# Tuning a nanobody against ribosomal protein uL22

Our target is large ribosomal subunit protein uL22: MIKKSEMTKKAIAHGKYIRGSASKVRRVLDQIRGKSYRDALIMLEFMPYRSTDPITKVLRSAVANAEHNLGMEPSSLVISSASADNGPVMKRFRPRAQGRAFSIKKQTCHISISVESAPNQTNTEAQN

Our starting nanobody, numbered sequentially like the target, is: QVQLQESGGGLVQAGGSLRLSCAASGSTSNIVSMGWYRQAPGKEREQVAGIYGRTRTKYADSVKGRFTISRDNDTVYLQMNSLKPEDTAVYYCAALAYNEYRPGMFEIYWGQGTQVTVSS

Co-folded model of the target and the binder:
């Protein structure tokens, strides 16, 4: 007999073709994996990396999916998974002062973030 | 580890000014960013202003032109001008710092909060 309580409800969002390398993005994702939504937002706001903007967008999308589709409160959500994969490398040409163009390779990546409702793990704090 | 100590809150009439201060102590060389958040009753804590490194600042749209964040060494300030009743909230100082014991990780530190009340 399968118990319904064994299924964990979670919401996911993806960001595709984001400029940046997957390895650099993973360093930021490692900082937020396992954190509450609020703590992750604050950390992303304070980090000195401009590449955090697309990560913030994907995170907000996952939380919006959880709120709108599953009826979860954002204050109860934690980041259950966060990953990045390499995307296609895009070639860009940049003019030079000498009048010759050269190609620039622009890394892209794909970001996936899942959130789920966290059970209350600290009884004293939860009784408020 | 970092400790944050806030001061400067209080009651003020609409249109008035307050200046909040937050002094950091402890492992302050690990601090990379500081800022102010606020939380009104029944609302989520929201960013008010941040200062990143030495010079880059960011403000919530609701406070642009009225509030100014500044930093002098390990103390961060929030000058609040033209205060409105909707600015009433508990204001928290926050800092992002490198974790001394887990290289490559950051930690967020919070002050105790200071009440700002703006009356009509």
């Amino acid at each position: 007999m399968i118990k319904k309580s064994e299924m964990t409800k979670k919401a996911i969002a993806h960001g595709k073709y984001i400029r940046g390398s997957a390895s650099k993005v993973r360093r930021v994702l490692d900082q937020i994996r396992g954190k509450s939504y609020r703590d992750a937002l604050i950390m992303l706001e304070f980090m000195p990396y401009r590449s955090t903007d697309p990560i913030t967008k994907v995170l907000r999308s996952a939380v919006a999916n959880a709120e709108h589709n599953l009826g979860m409160e954002p204050s109860s959500l934690v980041i259950s998974s966060a990953s990045a994969d390499n995307g296609p490398v895009m070639k860009r040409f940049r003019p030079r002062a000498q009048g010759r163009a050269f190609s620039i390779k622009k890394q892209t990546c794909h970001i996936s973030i899942s959130v789920e409702s966290a059970p209350n793990q600290t009884n004293t704090e939860a009784q408020n | 580890q970092v400790q944050l100590q806030e001061s400067g809150g209080g009651l003020v009439q609409a249109g008035g000014s307050l200046r909040l201060s937050c002094a950091a102590s402890g492992s302050t060389s690990n601090i990379v960013s500081m800022g102010w958040y606020r939380q009104a009753p029944g609302k989520e804590r929201e960013q008010v202003a941040g200062i990143y490194g030495r010079t880059r600042t960011k403000y919530a749209d609701s406070v642009k032109g009225r509030f100014t964040i500044s930093r002098d060494n390990d103390t961060v300030y929030l000058q609040m001008n033209s205060l409105k009743p909707e600015d009433t909230a508990v204001y928290y100082c926050a800092a992002l710092a490198y974790n001394e014991y887990r290289p490559g990780m950051f930690e967020i530190y919070w002050g105790q909060g200071t009440q700002v009340t703006v009356s009509s």

Nothing here is measured in an assay; the structures and all effects on binding are a model's predictions.

## Around the target's Phe46 and Gln31

We begin with two swaps in the binder, Ser33 to Phe in CDR1 and Ile108 to Trp in CDR3. The variant ranks lower than the start, which remains our parent, the best design so far. In that parent, Ser33 lies against the target's Phe46 and hydrogen-bonds to its backbone, while Ile108 meets the target's helical Ile42 and Met43. Two new rings may crowd this patch, but the model cannot place the variant reliably.

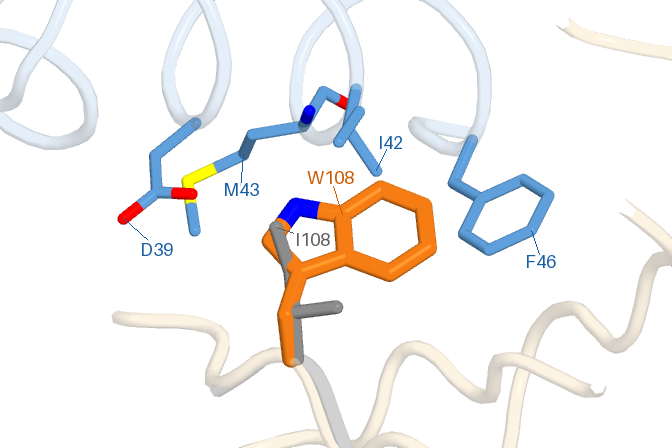
Binder Ile108 to Trp, overlaid on the parent's pose, with the old side chain gray, the new one orange, and target Asp39, Ile42, Met43 and Phe46 blue. Only one of the repeated predictions is pictured each time, with dashes for its possible hydrogen bonds; a bond that most other predictions lack is treated as absent in the text.

Now take Ser33 to Asp, Arg56 to Tyr, Ala94 to Met and Ala95 to Lys. By the model, this variant is far less likely to bind. Binder Ser33 and Ala94 both rest on the target's Phe46, while the other two positions only graze the target. No dependable structure emerges, so we can only infer that charge and bulk suit this nonpolar ring poorly.

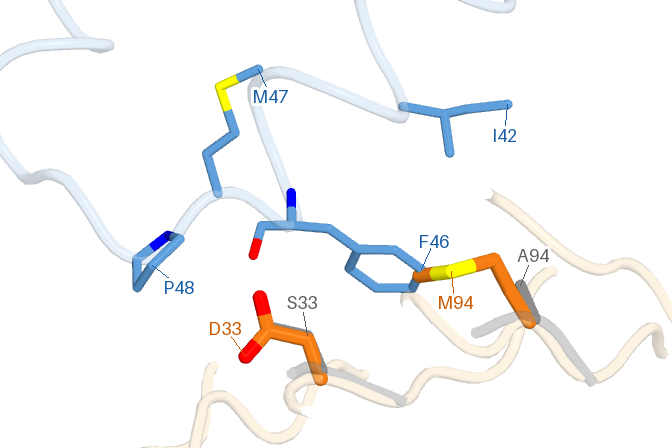
Binder Ser33 to Asp and Ala94 to Met on the parent's pose, with target Ile42, Phe46, Met47 and Pro48.

In CDR3, we pair Ala95 to Val with Phe106 to Leu. This ranks higher and becomes the parent. Leu106 keeps the backbone hydrogen bond to target Gln31 and the packing against target Gln31 and Met47, but gives up Met43 and Tyr49. Binder Met105 eases off Gln31, and position 95 still just brushes target Phe46. These contacts do not explain the gain.

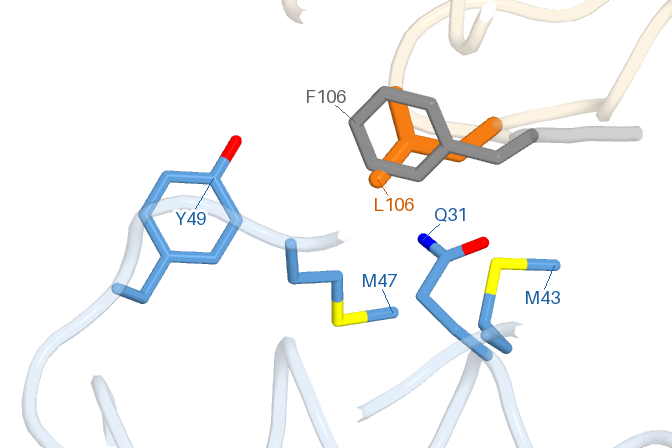
Binder Phe106 to Leu beside target Gln31, Met43, Met47 and Tyr49.

Next come Ser33 to Phe, Gly35 to Ile, Tyr52 to Val and Leu106 to Asn, and the variant ranks far lower. The parent's Tyr52, in CDR2, hydrogen-bonds to the backbone of target Glu45 and covers target Phe46, Met47 and Pro48. Valine lacks both its reach and its hydroxyl. The other swaps add bulk near Phe46 and polarity near Met47. Any could contribute, and the resulting pose is uncertain.

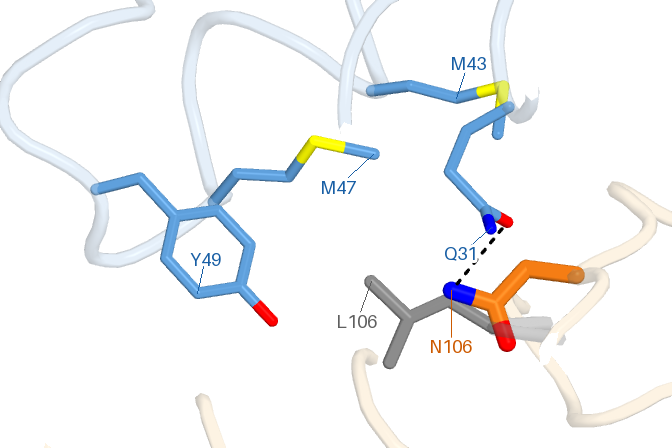
Binder Leu106 to Asn among target Gln31, Met43, Met47 and Tyr49.

What about Ser33 to Tyr with Gly104 to Thr? The model finds binding far less likely. Thr104 keeps the backbone bond to target Gln31, but Tyr33 finds no lasting partner, and the nanobody shifts. Its Tyr37 leaves target Phe46, and its Gln47 and Tyr52 lose their packing and hydrogen bond, respectively, with target Glu45. New contacts, including a salt bridge from binder Lys58 to Glu45, apparently cannot compensate.

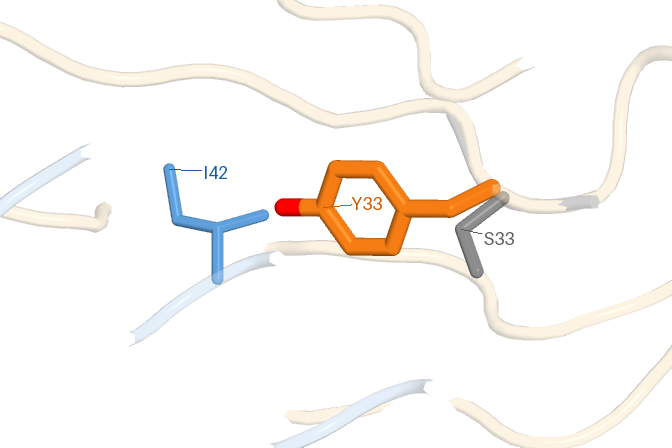
Binder Ser33 to Tyr, with the parent overlaid on the new pose and target Ile42 drawn.

## CDR2 and the neighbouring loops

We turn to Met34 to Leu and Arg54 to Glu. The variant ranks about level with the parent, which stays. Either side chain at 34 only skims the target's Phe46, and neither at 54 holds a contact. That is probably why even a charge reversal matters so little.

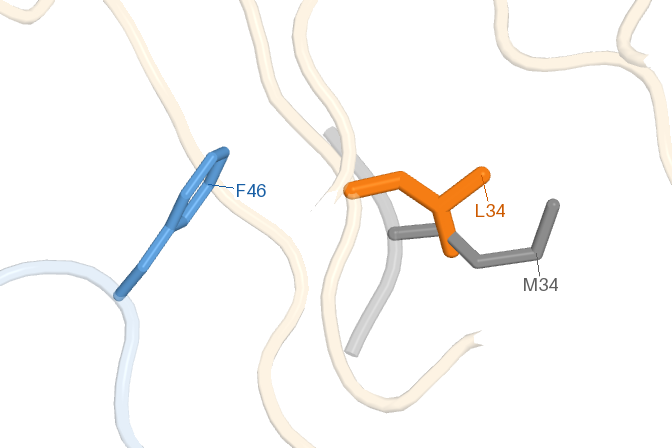
Binder Met34 to Leu near target Phe46.

With Ala94 to Val and Leu96 to Asp, both in CDR3, the design ranks far lower. The parent's Leu96 nestles among the target's Met43, Phe46 and Met47. Burying a carboxylate there would strip its water without supplying an opposite charge. That is a plausible cause, but Val94 could also crowd Phe46, and we have no trustworthy pose to consult.

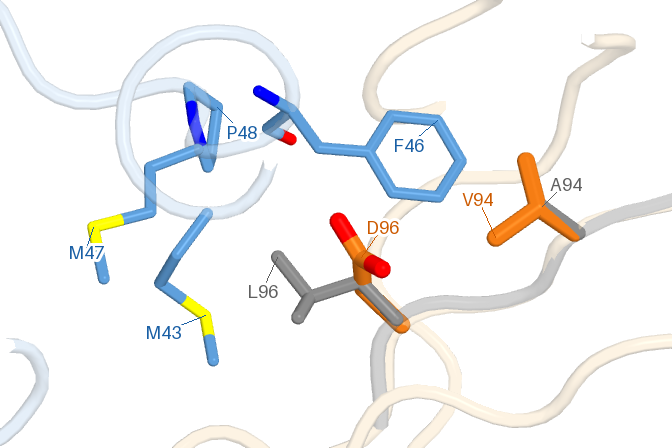
Binder Leu96 to Asp and Ala94 to Val on the parent's pose, with target Met43, Phe46, Met47 and Pro48.

Consider Ser33 to Trp alongside Lys58 to Arg. This one is much less likely to bind, by the model, and has no clear placement. The swap at 58 preserves the charge of a residue that hardly reaches target Glu45. Suspicion therefore leans toward the indole replacing a small hydrogen-bonding residue at target Phe46, though that swap is not isolated.

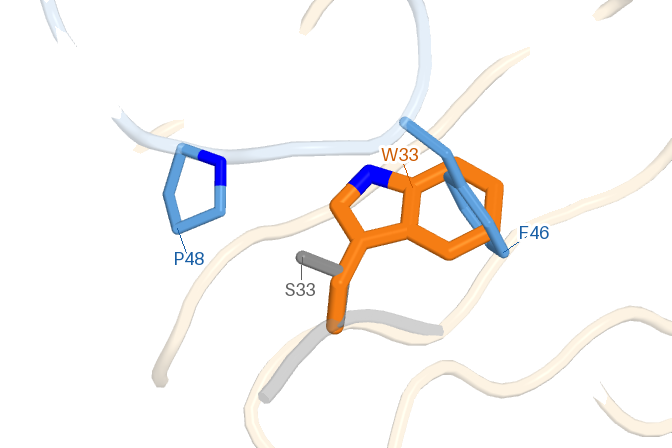
Binder Ser33 to Trp on the parent's pose, beside target Phe46 and Pro48.

Combine Ser33 to Tyr, Ala94 to Val, Leu96 to Val and Met105 to Ser, and the variant ranks far lower. The first three positions all press on the target's Phe46 in the parent, whereas Met105 is peripheral. Enlarging two and shortening the third may deform the pocket for that ring, although the new arrangement is unresolved.

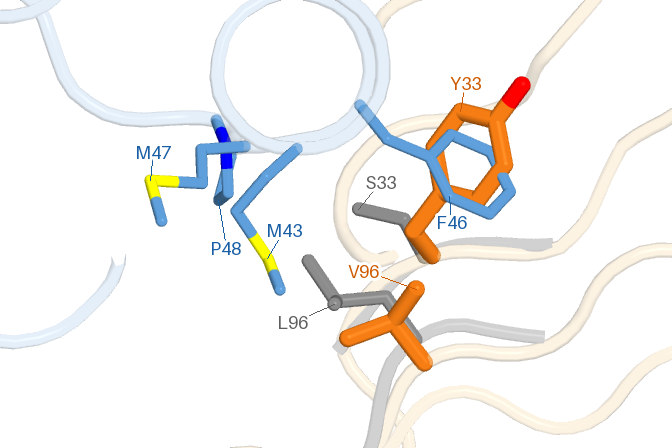
Binder Leu96 to Val and Ser33 to Tyr on the parent's pose, with target Met43, Phe46, Met47 and Pro48.

Our next pair, Met34 to Phe and Tyr52 to Trp, ranks lower. Position 34 stays marginal. Trp52 still covers the target's Phe46 and Pro48, but loses Met47, and its hydrogen bond moves from the backbone of target Glu45 to that of Phe46. Binder Gln47 also comes off Glu45. Perhaps tyrosine positions its donor better for this end of the helix.

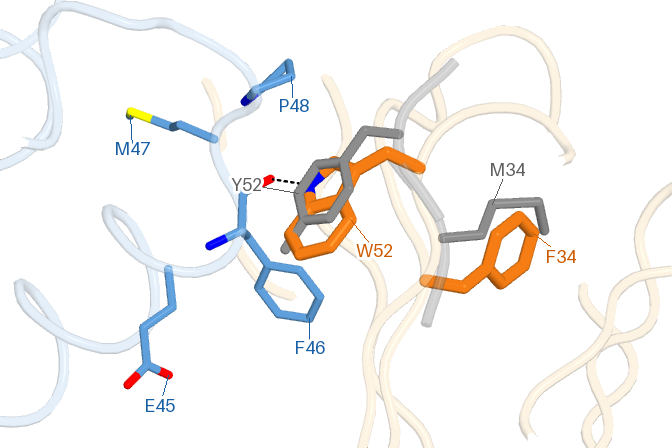
Binder Tyr52 to Trp and Met34 to Phe with target Glu45, Phe46, Met47 and Pro48.

## CDR3 and the target's methionines

Here we have Ala94 to Tyr and Leu106 to Asp. Binding is far less likely, says the model, which settles on no convincing complex. A phenol replaces the methyl against target Phe46, and a charge replaces the leucine against target Gln31 and Met47. Crowding, desolvation or both could be responsible.

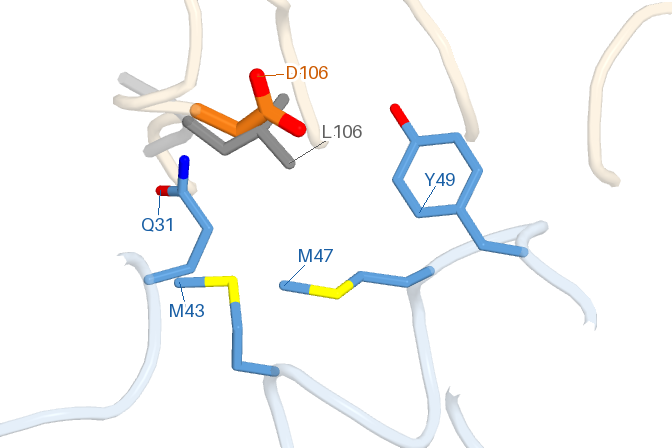
Binder Leu106 to Asp on the parent's pose, with target Gln31, Met43, Met47 and Tyr49.

Ser33 to Asp, Val95 to Ala, Ala97 to Thr and Met105 to Leu together rank far lower. Of these positions, only Ser33 makes firm contact in the parent. A charged aspartate side chain cannot donate a hydrogen bond as serine can, which may matter at the backbone of target Phe46. But the pose is unreliable, and Ala95 also undoes part of an earlier favorable pair.

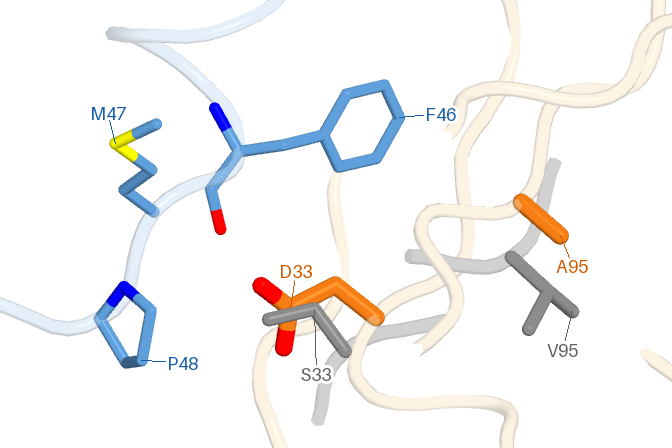
Binder Ser33 to Asp and Val95 to Ala near target Phe46, Met47 and Pro48.

And Leu96 to Trp with Ile108 to Met? The variant ranks far below the parent and cannot be docked with confidence. The original residues share the target's Met43, with Leu96 also reaching target Phe46 and Met47. Both replacements remain hydrophobic, which suggests that this patch selects for size and shape too.

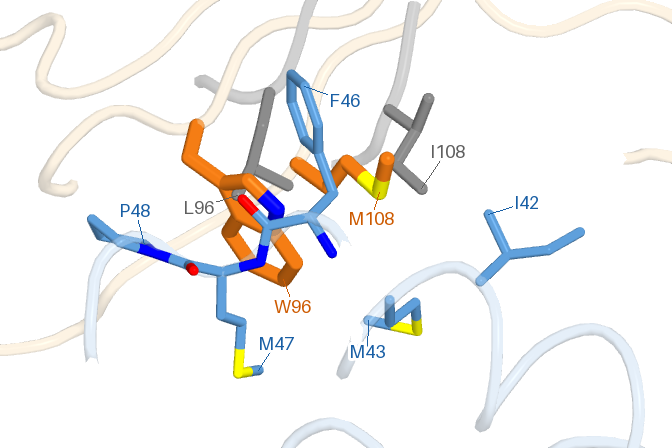
Binder Leu96 to Trp and Ile108 to Met with target Ile42, Met43, Phe46, Met47 and Pro48.

## From the target's Gln31 and Tyr49 back to Phe46

Now we apply Met34 to Leu, Gly53 to Ser, Arg54 to Glu and Gly104 to His. The variant is more likely to bind, by the model, and all four swaps carry forward. His104 retains the backbone bond to target Gln31, while the others touch little or nothing. The swaps at 34 and 54 were neutral together, pointing toward 53 or 104. Replacing glycines might steady the loops, but the contacts offer no explanation.

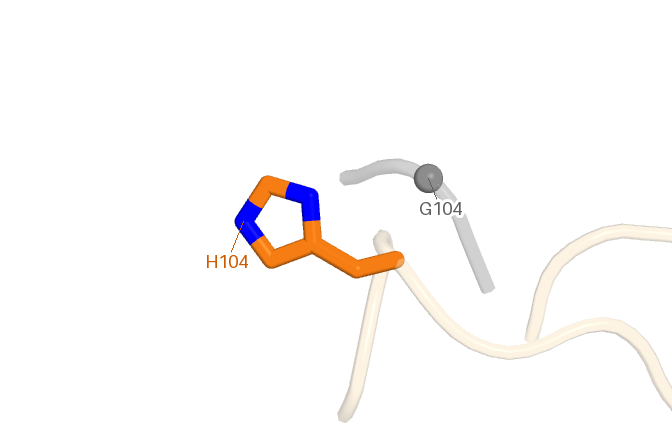
Binder Gly104 to His, with no target residue near enough to draw.

Add Tyr98 to Trp and Asn99 to Ser in CDR3, and the design ranks higher, giving us a new parent. Tyr98 grazed the target's Tyr49; Trp98 lightly touches target Gln31 as well, and position 99 remains unengaged. Binder Met105 regains its packing on Gln31, while binder Ile108 loses target Ile42. The loop may be settling differently, but neither swap can claim the credit alone.

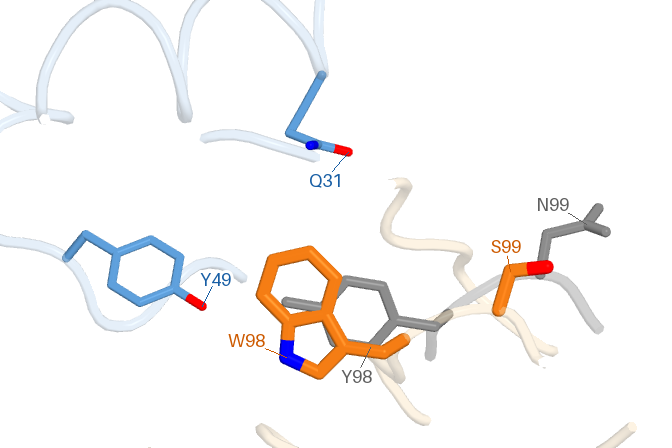
Binder Tyr98 to Trp and Asn99 to Ser with target Gln31 and Tyr49.

Tyr52 to Trp with Leu106 to Tyr gives a variant the model judges less likely to bind. Tyr106 adds packing on target Met43 and a hydrogen bond to target Tyr49, and binder Tyr37 gains one to target Glu45. Yet Trp52 again trades away its Glu45 backbone bond, and both it and binder Leu96 lose target Met47. Those losses may outweigh the additions.

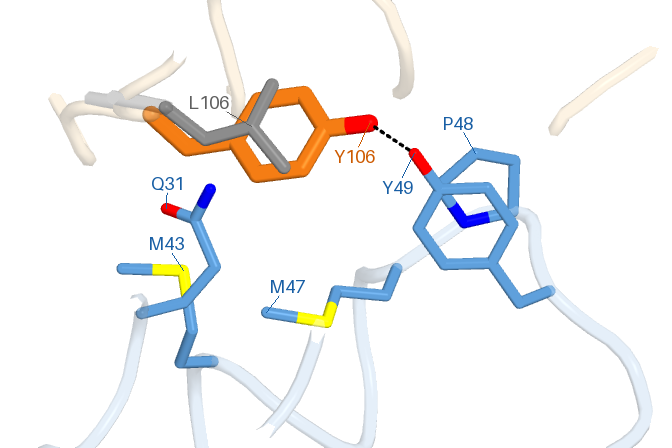
Binder Leu106 to Tyr among target Gln31, Met43, Met47, Pro48 and Tyr49.

Take Ser33 to Val with Leu96 to Phe: this ranks far lower, with no credible pose. Both positions flank the target's Phe46 in the parent. Valine removes serine's hydroxyl, and a rigid phenyl ring may not fit where leucine meets the target's methionines.

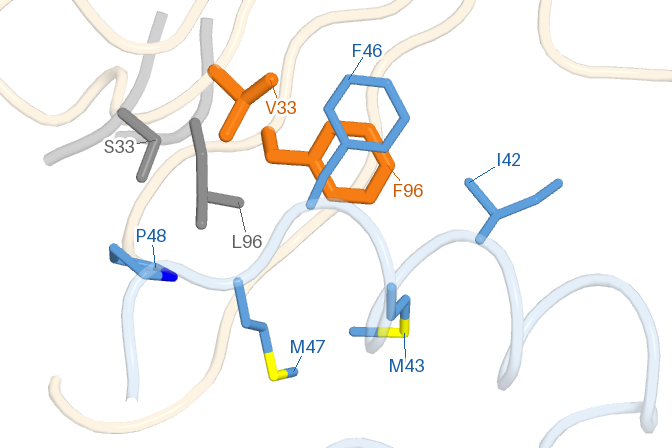
Binder Leu96 to Phe and Ser33 to Val with target Ile42, Met43, Phe46, Met47 and Pro48.

## The whole interface

Our best design carries Met34 to Leu, Gly53 to Ser, Arg54 to Glu, Ala95 to Val, Tyr98 to Trp, Asn99 to Ser, Gly104 to His and Phe106 to Leu. It ranks far higher than the start, and the model is confident of its interface.

Its sequence is: QVQLQESGGGLVQAGGSLRLSCAASGSTSNIVSLGWYRQAPGKEREQVAGIYSETRTKYADSVKGRFTISRDNDTVYLQMNSLKPEDTAVYYCAVLAWSEYRPHMLEIYWGQGTQVTVSS

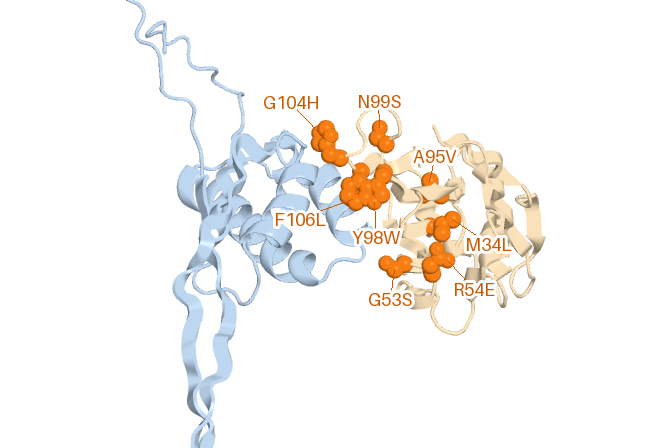
The final complex, with the target pale blue, the binder pale orange, and side chains that differ from the start as orange spheres.

So what does this target want? The predictions favor a close fit around its Phe46: a small hydrogen-bonding serine at binder position 33, a small alanine at 94, an aliphatic leucine at 96, and tyrosine at 52 reaching the backbone of target Glu45. Binder Tyr37, Ile108 and Trp110 extend the nonpolar cover over target Ile42 and Met43, while binder Glu44 forms a salt bridge with target Arg38.

At the target's Gln31, the predictions favor backbone hydrogen bonds from binder positions 104 and 106, with leucine at 106 also meeting target Met47. The predicted gains come from variants that alter this edge and lightly engaged positions while preserving the core. Because the swaps always come in groups, individual roles remain inferences, but the model argues against bulk at binder positions 33, 94 and 96, tryptophan at 52, and charge against the target's hydrophobic patch.